# Side-chain replacements in a nanobody against a DUF1876 protein

The target is a DUF1876 domain-containing protein from Micromonosporaceae.

Target sequence: MTAMKRWNVEILIGEVDNRTYAEAQLYDEIRDDLVGTGQARLRPDEPDIPEIGDEIAVSRALSELGHRLLVAAAGDLEEATHHHVSLER

Starting nanobody, numbered sequentially rather than by an antibody scheme: EVQLVESGGGLVQAGGSLRLSCAASGFTVSNRAMYWYRQAPGKEREWVAAIIVSGITFYADSVKGRFTISRDNSKNTVYLQMNSLKPEDTAVYYCNVRKPAGDSSVKDYWGQGTQVTVSS

Modelled complex:
Amino acid sequence: MTAMKRWNVEILIGEVDNRTYAEAQLYDEIRDDLVGTGQARLRPDEPDIPEIGDEIAVSRALSELGHRLLVAAAGDLEEATHHHVSLER
Amino acid sequence: EVQLVESGGGLVQAGGSLRLSCAASGFTVSNRAMYWYRQAPGKEREWVAAIIVSGITFYADSVKGRFTISRDNSKNTVYLQMNSLKPEDTAVYYCNVRKPAGDSSVKDYWGQGTQVTVSS
């Protein structure tokens, strides 16, 4: 047995109508609804560097995923302890 | 167990329309990015369309403006509406989902495919 666990996050990035969309999904065998999403708008007055839109959208997607994971942890703790739990950030 | 079953293919004249369905079981379609691919005889399988969890859709340049991917969460089904069909759209169409297969790997799941034939 290993002393480590490994999780996978898949990030999908696409562009539609001058916006970059990203989705970050945590792949967990038990839970299949942990997805964070983010977007970035490509503005005419900003540098036309595609990686910047990708970075912003992905950053926002990962931040949402992190928040959803924290909410999930609060729910798991309440279930295990039979008490209400608030995990503020 | 993940299963994908495509239907709705057939023979149609150029300029016509077809709607393909992909009925899924073993997972919830709204929790995954879902894809359509196609494969013409003697050619490599090529990506056609995607719908991601948020509902945003993406299309290959060759079908943009003619094909529309959608989903019906109550039926756990993904659709591909194909309009203005051309002979070059003739192919077997496959539905696809990517899911974890255990430690650190992600596996593609495919249906059996549905044949679309567009006559000139």
């Amino acid at each position: 047995m290993t002393a480590m666990k490994r999780w996978n996050v898949e990030i999908l990035i696409g562009e539609v109508d001058n916006r970059t969309y990203a989705e970050a999904q945590l792949y967990d065998e038990i839970r299949d609804d942990l997805v964070g999403t983010g977007q970035a708008r490509l503005r005419p007055d900003e540098p036309d560097i595609p990686e910047i839109g990708d970075e912003i959208a992905v950053s926002r997607a990962l931040s949402e995923l992190g928040h959803r994971l924290l909410v999930a942890a609060a729910g798991d703790l309440e279930e295990a302890t039979h008490h209400h739990v608030s995990l503020e950030r | 167990e993940v299963q994908l079953v495509e239907s709705g293919g057939g023979l149609v004249q150029a300029g016509g329309s077809l709607r393909l369905s992909c009925a899924a079981s073993g997972f919830t379609v709204s929790n995954r990015a879902m894809y359509w691919y196609r494969q013409a005889p003697g050619k490599e399988r090529e990506w056609v369309a995607a719908i991601i969890v948020s509902g945003i859709t993406f299309y290959a340049d060759s079908v943009k403006g003619r094909f529309t991917i959608s989903r019906d969460n109550s039926k756990n089904t993904v659709y591909l509406q194909m309009n203005s069909l051309k002979p070059e759209d003739t192919a077997v169409y496959y539905c696809n989902v990517r899911k974890p297969a255990g430690d650190s790997s992600v596996k593609d799941y495919w249906g059996q495919g549905t044949q679309v034939t567009v006559s000139s």

All structures and binding outcomes here are computed, not measured.

## 1. I52->K

In the starting design, our first reference, CDR2 residue I52 rests against target E23. After I52->K, the binder is predicted to show a large loss in affinity. No reliable pose emerges, so lysine's contacts are unknown. Despite the nearby glutamate, the position may need a branched hydrophobic side chain more than a positive charge.

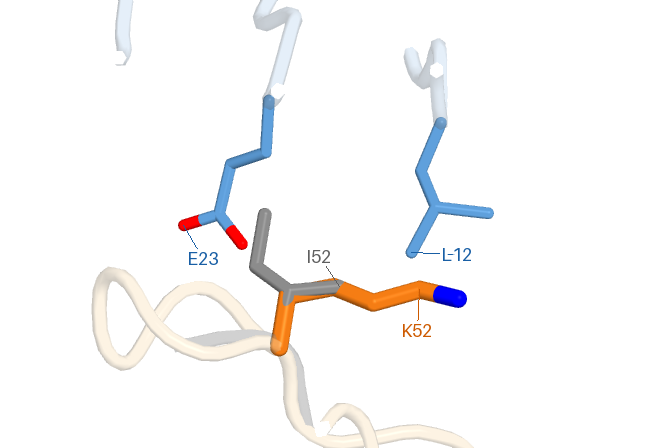
I52->K laid onto the earlier pose beside target L12 and E23, with the old side chain gray, the new one orange and target residues blue. Each close-up shows one of several predicted models, with close polar atoms joined by dashes; a bond that most other predictions lack is treated as absent in the text.

## 2. S104->E

S104 in CDR3 grazes target R6 and N8. Relative to the reference, S104->E probably binds far worse. The model cannot place this mutant with certainty. A longer, charged side chain may be hard to accommodate here, even near an arginine.

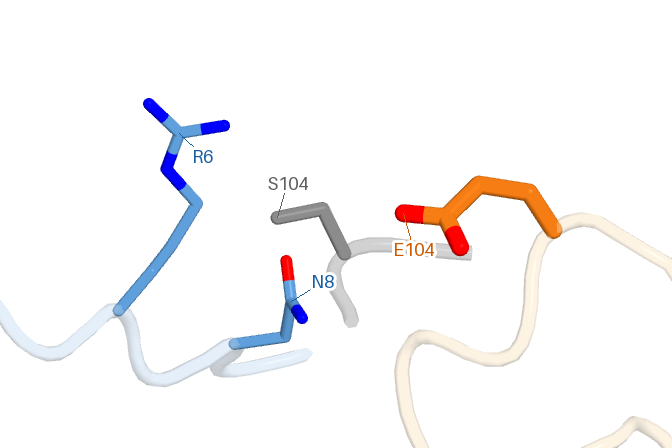
S104->E laid onto the earlier pose, with target R6 and N8.

## 3. Y35->F

Binder Y35, beside CDR1, only brushes target L12. The Y35->F mutant is computed to bind about as well as the reference, which stays. Phenylalanine brushes L12 too, but the pose shifts: binder N31 moves its backbone hydrogen bond from target Q25 to Y27, and binder R32 gains a salt bridge to target D32 while leaving Q25. The hydroxyl appears dispensable.

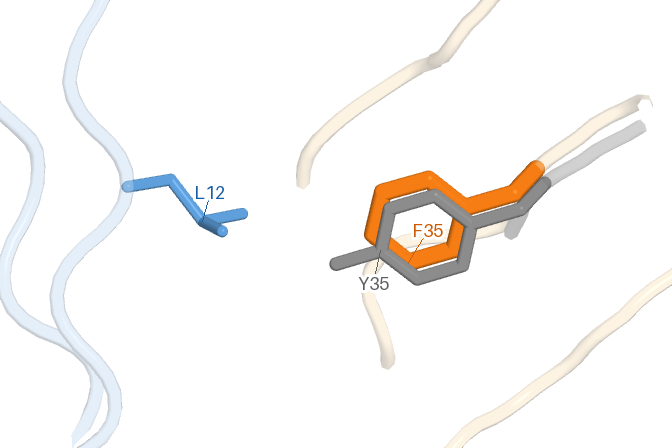
Y35->F with target L12.

## 4. N31->K

CDR1 residue N31 hydrogen-bonds to target D32, lies against D32 and D33, and bonds through its backbone to target Q25. With N31->K, the modelled complex seems just as tightly bound, and the reference stays. Lysine keeps only the backbone bond. New contacts, from binder V53 to target E23 and binder S104 to target R6, may offset the losses.

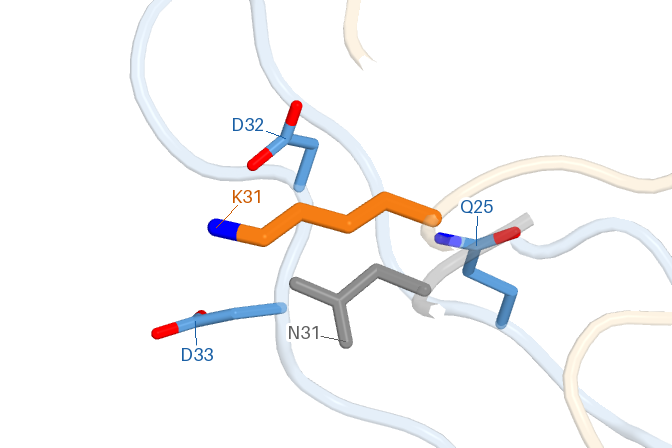
N31->K with target Q25, D32 and D33.

## 5. R32->L

Binder R32 in CDR1 lies along target Q25 and D32 and hydrogen-bonds to the latter's backbone. In simulations, R32->L is predicted to bind less favorably than the reference. Its pose is uncertain, but leucine cannot make a side-chain hydrogen bond and is probably a poor match for this polar patch.

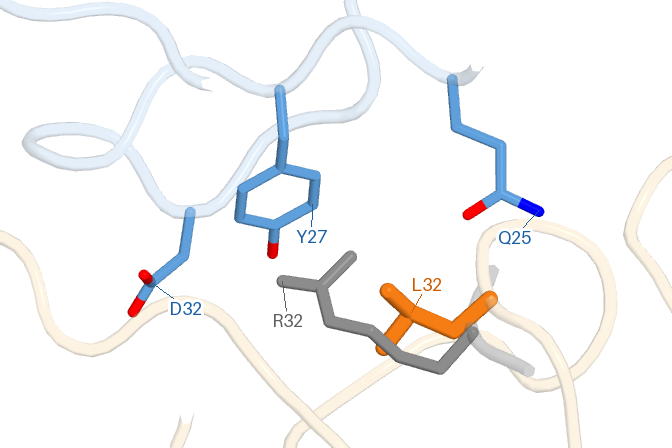
R32->L with target Q25, Y27 and D32.

## 6. N31->R

This replacement returns to binder N31, which touches target Q25, D32 and D33. After N31->R, the binder is expected to match the reference in affinity, so asparagine stays. Like lysine, arginine keeps just the backbone bond to Q25, while binder V53 gains contact with target E23. Neither cation forms a salt bridge with the aspartates, which may explain why charge adds nothing.

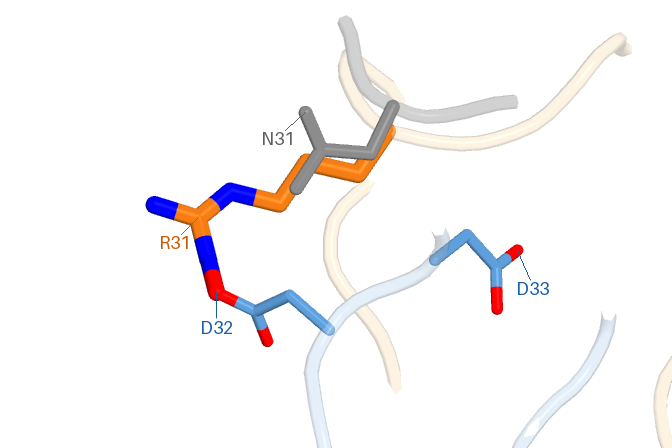
N31->R with target D32 and D33.

## 7. V53->A

V53 in CDR2 sits against target V35 and makes a backbone hydrogen bond to target E23. Relative to the reference, V53->A probably binds much worse. No dependable pose is found. Alanine could in principle make the same backbone bond, so the missing hydrophobic bulk is the likelier cause.

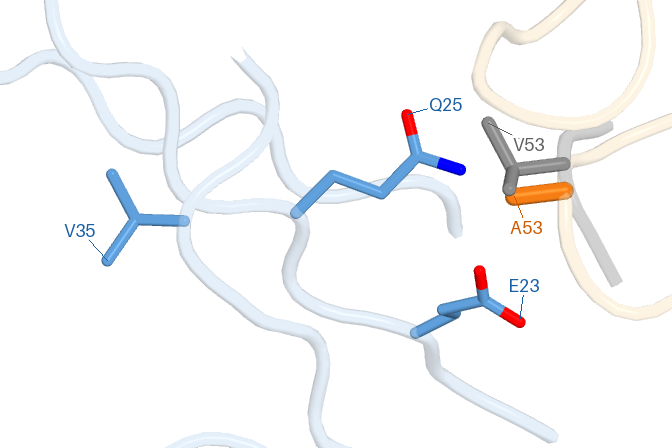
V53->A with target E23, Q25 and V35.

## 8. S54->Q

CDR2 residue S54 hydrogen-bonds to target E23 through both backbone and side chain. The S54->Q mutant's computed binding is better, and it becomes the reference. Glutamine keeps those bonds, adds one to the backbone of target A22, and lies against target E23 and T37. Binder V53 trades target V35 for E23, and binder N31 gains a bond to the target D32 backbone. The longer amide apparently reaches parts of the strands that serine cannot.

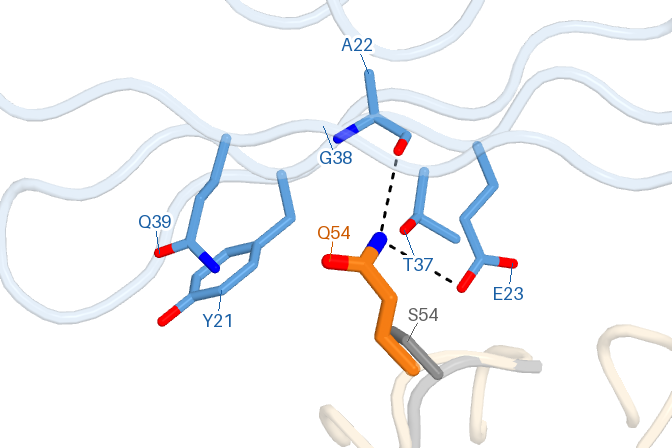
S54->Q with target Y21, A22, E23, T37, G38 and Q39.

## 9. R98->F

R98 in CDR3 lies against target E10 and forms a salt bridge with it. With R98->F, the predicted complex seems more loosely bound. The ring touches target E10 and Y27, but that extra packing apparently cannot replace the charge pair.

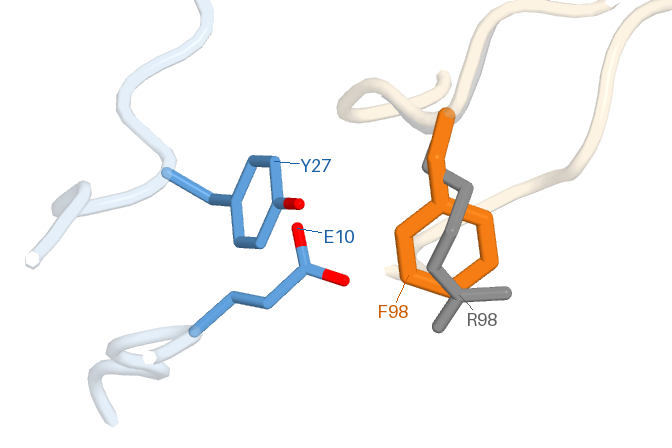
R98->F with target E10 and Y27.

## 10. I52->V

Binder I52 still rests against target E23. In simulations, I52->V is computed to bind less favorably than the reference. Valine retains that contact, and binder V53 and P100 pick up target V35 and D28 respectively, but binder R32 loses a hydrogen bond to target Q25. Together with the lysine result, this suggests that isoleucine's size and hydrophobicity both matter.

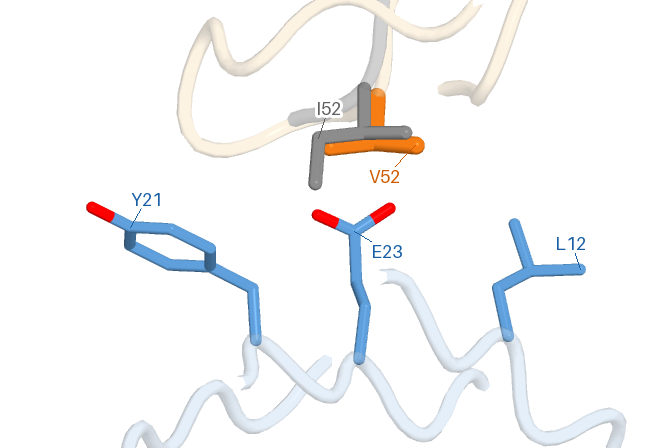
I52->V with target L12, Y21 and E23.

## 11. D103->P

D103 in CDR3 makes only glancing contact with target E29. After D103->P, the binder is predicted to gain affinity, and this mutant, with Q54 retained, becomes the reference. P103 makes a backbone hydrogen bond to target N8. Binder T28 gains a backbone bond to target D32, and binder I52 reaches target L12. Proline may stiffen the loop helpfully, and it also removes a negative charge near an acidic target loop.

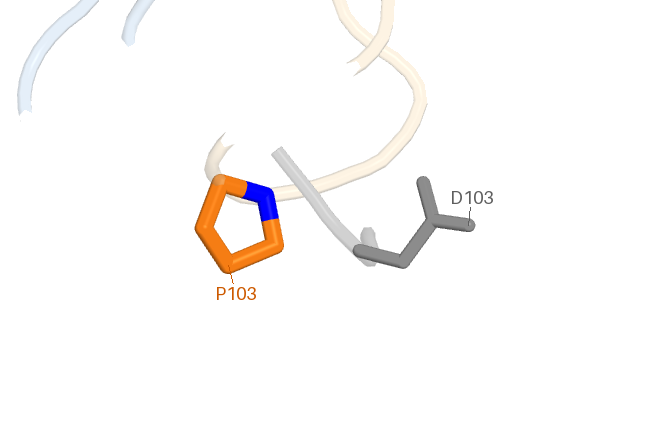
D103->P, with the old binder laid onto the new pose and no target residue close enough to draw.

## 12. F58->K

F58, at the end of CDR2, covers target G14 and V16. Relative to the reference, F58->K probably binds far worse. The docking arrangement is left unresolved. A flat ring suits the surface exposed by a glycine next to a valine, and a flexible, charged chain probably covers it poorly.

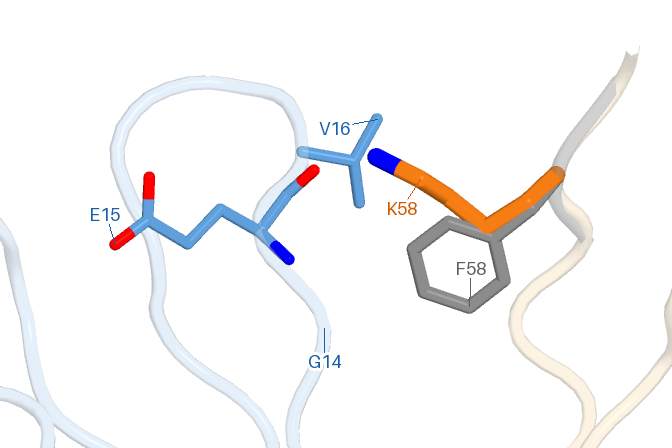
F58->K laid onto the earlier pose, with target G14, E15 and V16.

## 13. S105->A

CDR3 residue S105 is marginally in touch with target N8. The S105->A mutant's predicted binding is about equivalent, so the reference stays. Alanine has no lasting contact with the target, suggesting that the serine hydroxyl contributes little.

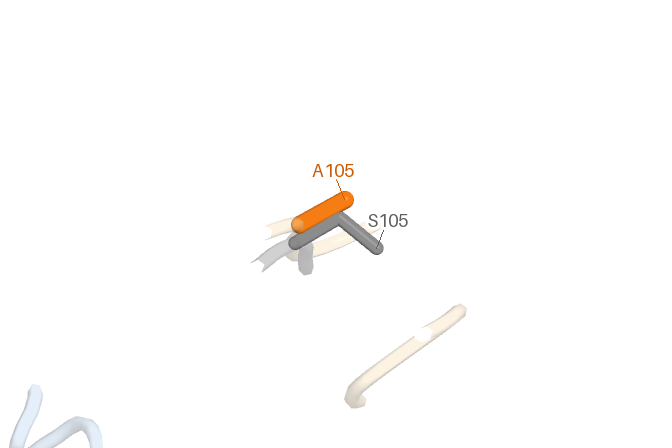
S105->A, with no target residue close enough to draw.

## 14. Q54->S

Binder Q54 now lies against target Y21, E23 and T37 and hydrogen-bonds to E23 and the A22 backbone. With Q54->S, the modelled complex seems much more loosely bound. Serine keeps only the bonds to E23. Binder T28 also loses a hydrogen bond to target D32, and binder I52 leaves target L12, so glutamine may help seat the wider interface.

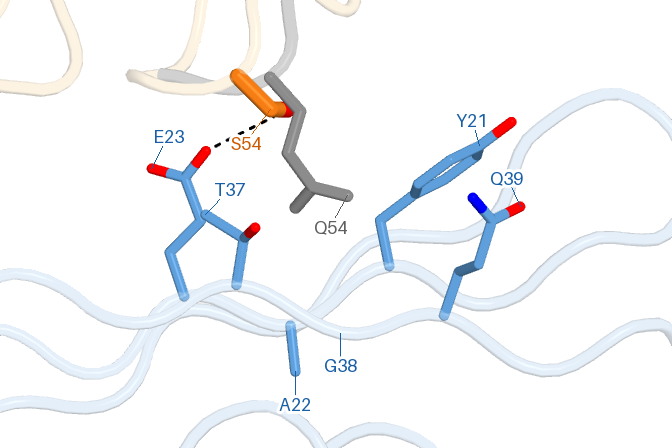
Q54->S with target Y21, A22, E23, T37, G38 and Q39.

## 15. S104->G

Binder S104 again just grazes target R6 and N8. In simulations, S104->G is predicted to bind about as favorably as the reference, and serine stays. Glycine bonds to N8 through its backbone. CDR3 gains contacts with target N8, D28 and E29, while CDR2 loses contacts with target L12 and Y21, perhaps an even trade. Given the glutamate result, this position seems to prefer small, neutral residues.

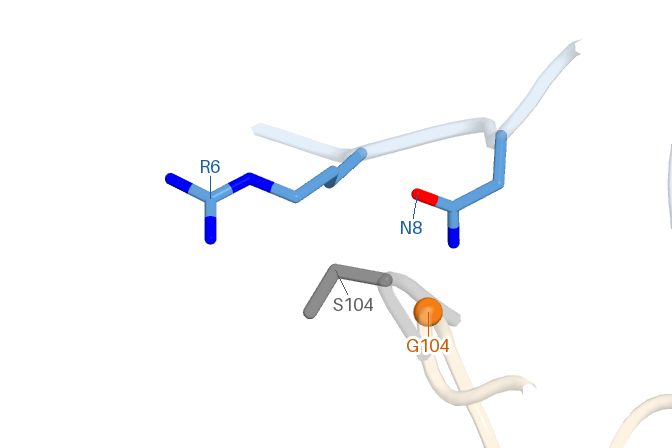
S104->G, with the old binder laid onto the new pose beside target R6 and N8.

## 16. Q54->G

Binder Q54 spans target Y21, A22, E23 and T37. After Q54->G, the binder is expected to suffer a large loss in affinity. Only the backbone bond to E23 survives at this position. Binder S104 gains target R6, but binder T28 and I52 let go of target D32 and L12. As with serine, the missing reach of glutamine is the likely cause.

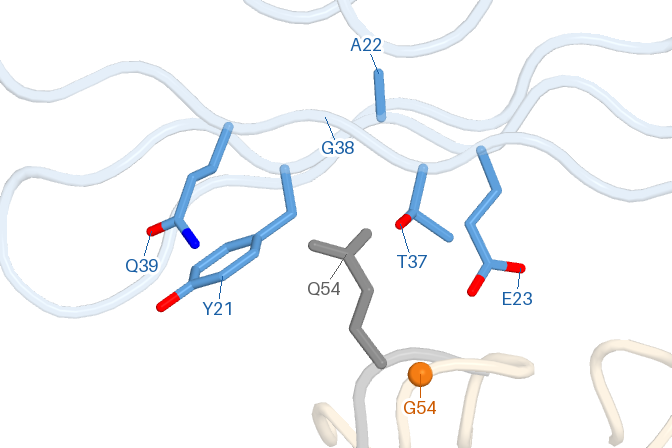
Q54->G with target Y21, A22, E23, T37, G38 and Q39.

## 17. S105->I

Binder S105 has only its faint contact with target N8. Relative to the reference, S105->I probably binds about the same, and it is not kept. Isoleucine finds no steady partner, and the loss of a binder T28 bond to target D32 and of the binder I52 contact with target L12 has little apparent cost. Like alanine, it probably contributes little to the interface.

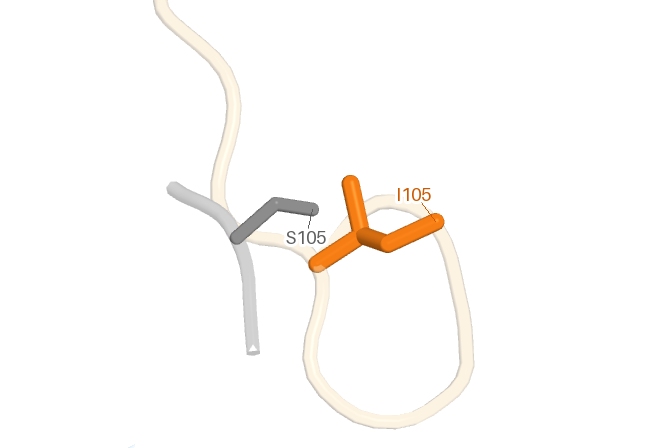
S105->I, with no target residue close enough to draw.

## 18. K99->G

K99 in CDR3 makes no persistent contact with the target. The K99->G mutant's computed binding is far better, and it becomes the reference. Glycine itself only skims target Y27, but binder R32 and R98 now lie against that ring, and binder P100 meets target D28. Removing the lysine may make room, or let the backbone bend, so that its neighbors can close in.

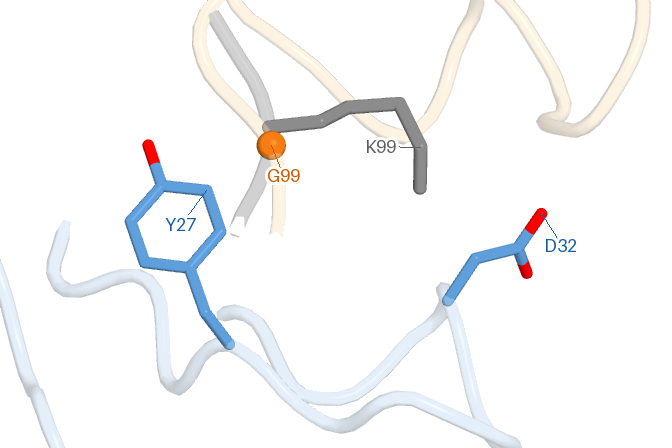
K99->G with target Y27 and D32.

## What this target wants

The best design overall is S54->Q/K99->G/D103->P. It has a confidently modelled interface and is predicted to bind far better than the starting nanobody.

Final sequence: EVQLVESGGGLVQAGGSLRLSCAASGFTVSNRAMYWYRQAPGKEREWVAAIIVQGITFYADSVKGRFTISRDNSKNTVYLQMNSLKPEDTAVYYCNVRGPAGPSSVKDYWGQGTQVTVSS

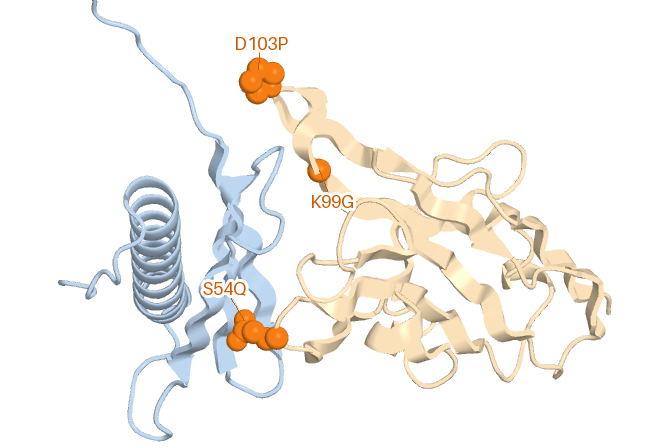
The final complex, with the target pale blue, the binder pale orange and side chains that differ from the start as orange spheres.

In CDR2, the predictions favor hydrophobic coverage of the target's strands: binder I52 on target L12 and E23, binder V53 on target E23, V35 and T37, and binder F58 on target G14 and V16. Among these, position 54 wants a long, neutral hydrogen-bonding side chain, with glutamine engaging target Y21, A22, E23 and T37.

In CDR1 and CDR3, they favor binder R32 against target Q25, Y27 and D32, and binder R98 paired with target E10. Glycine at binder position 99 and proline at 103 seem to help by shaping CDR3. Binder positions 31, 35 and 105 tolerate the replacements tried, without predicted benefit.

The predictions argue against shrinking binder residues 52, 53 or 54, swapping binder R32 or R98 for a hydrophobic residue, and placing lysine at 52 or 58 or glutamate at 104. An opposite charge nearby on the target is not, by itself, a good reason to add a charged side chain.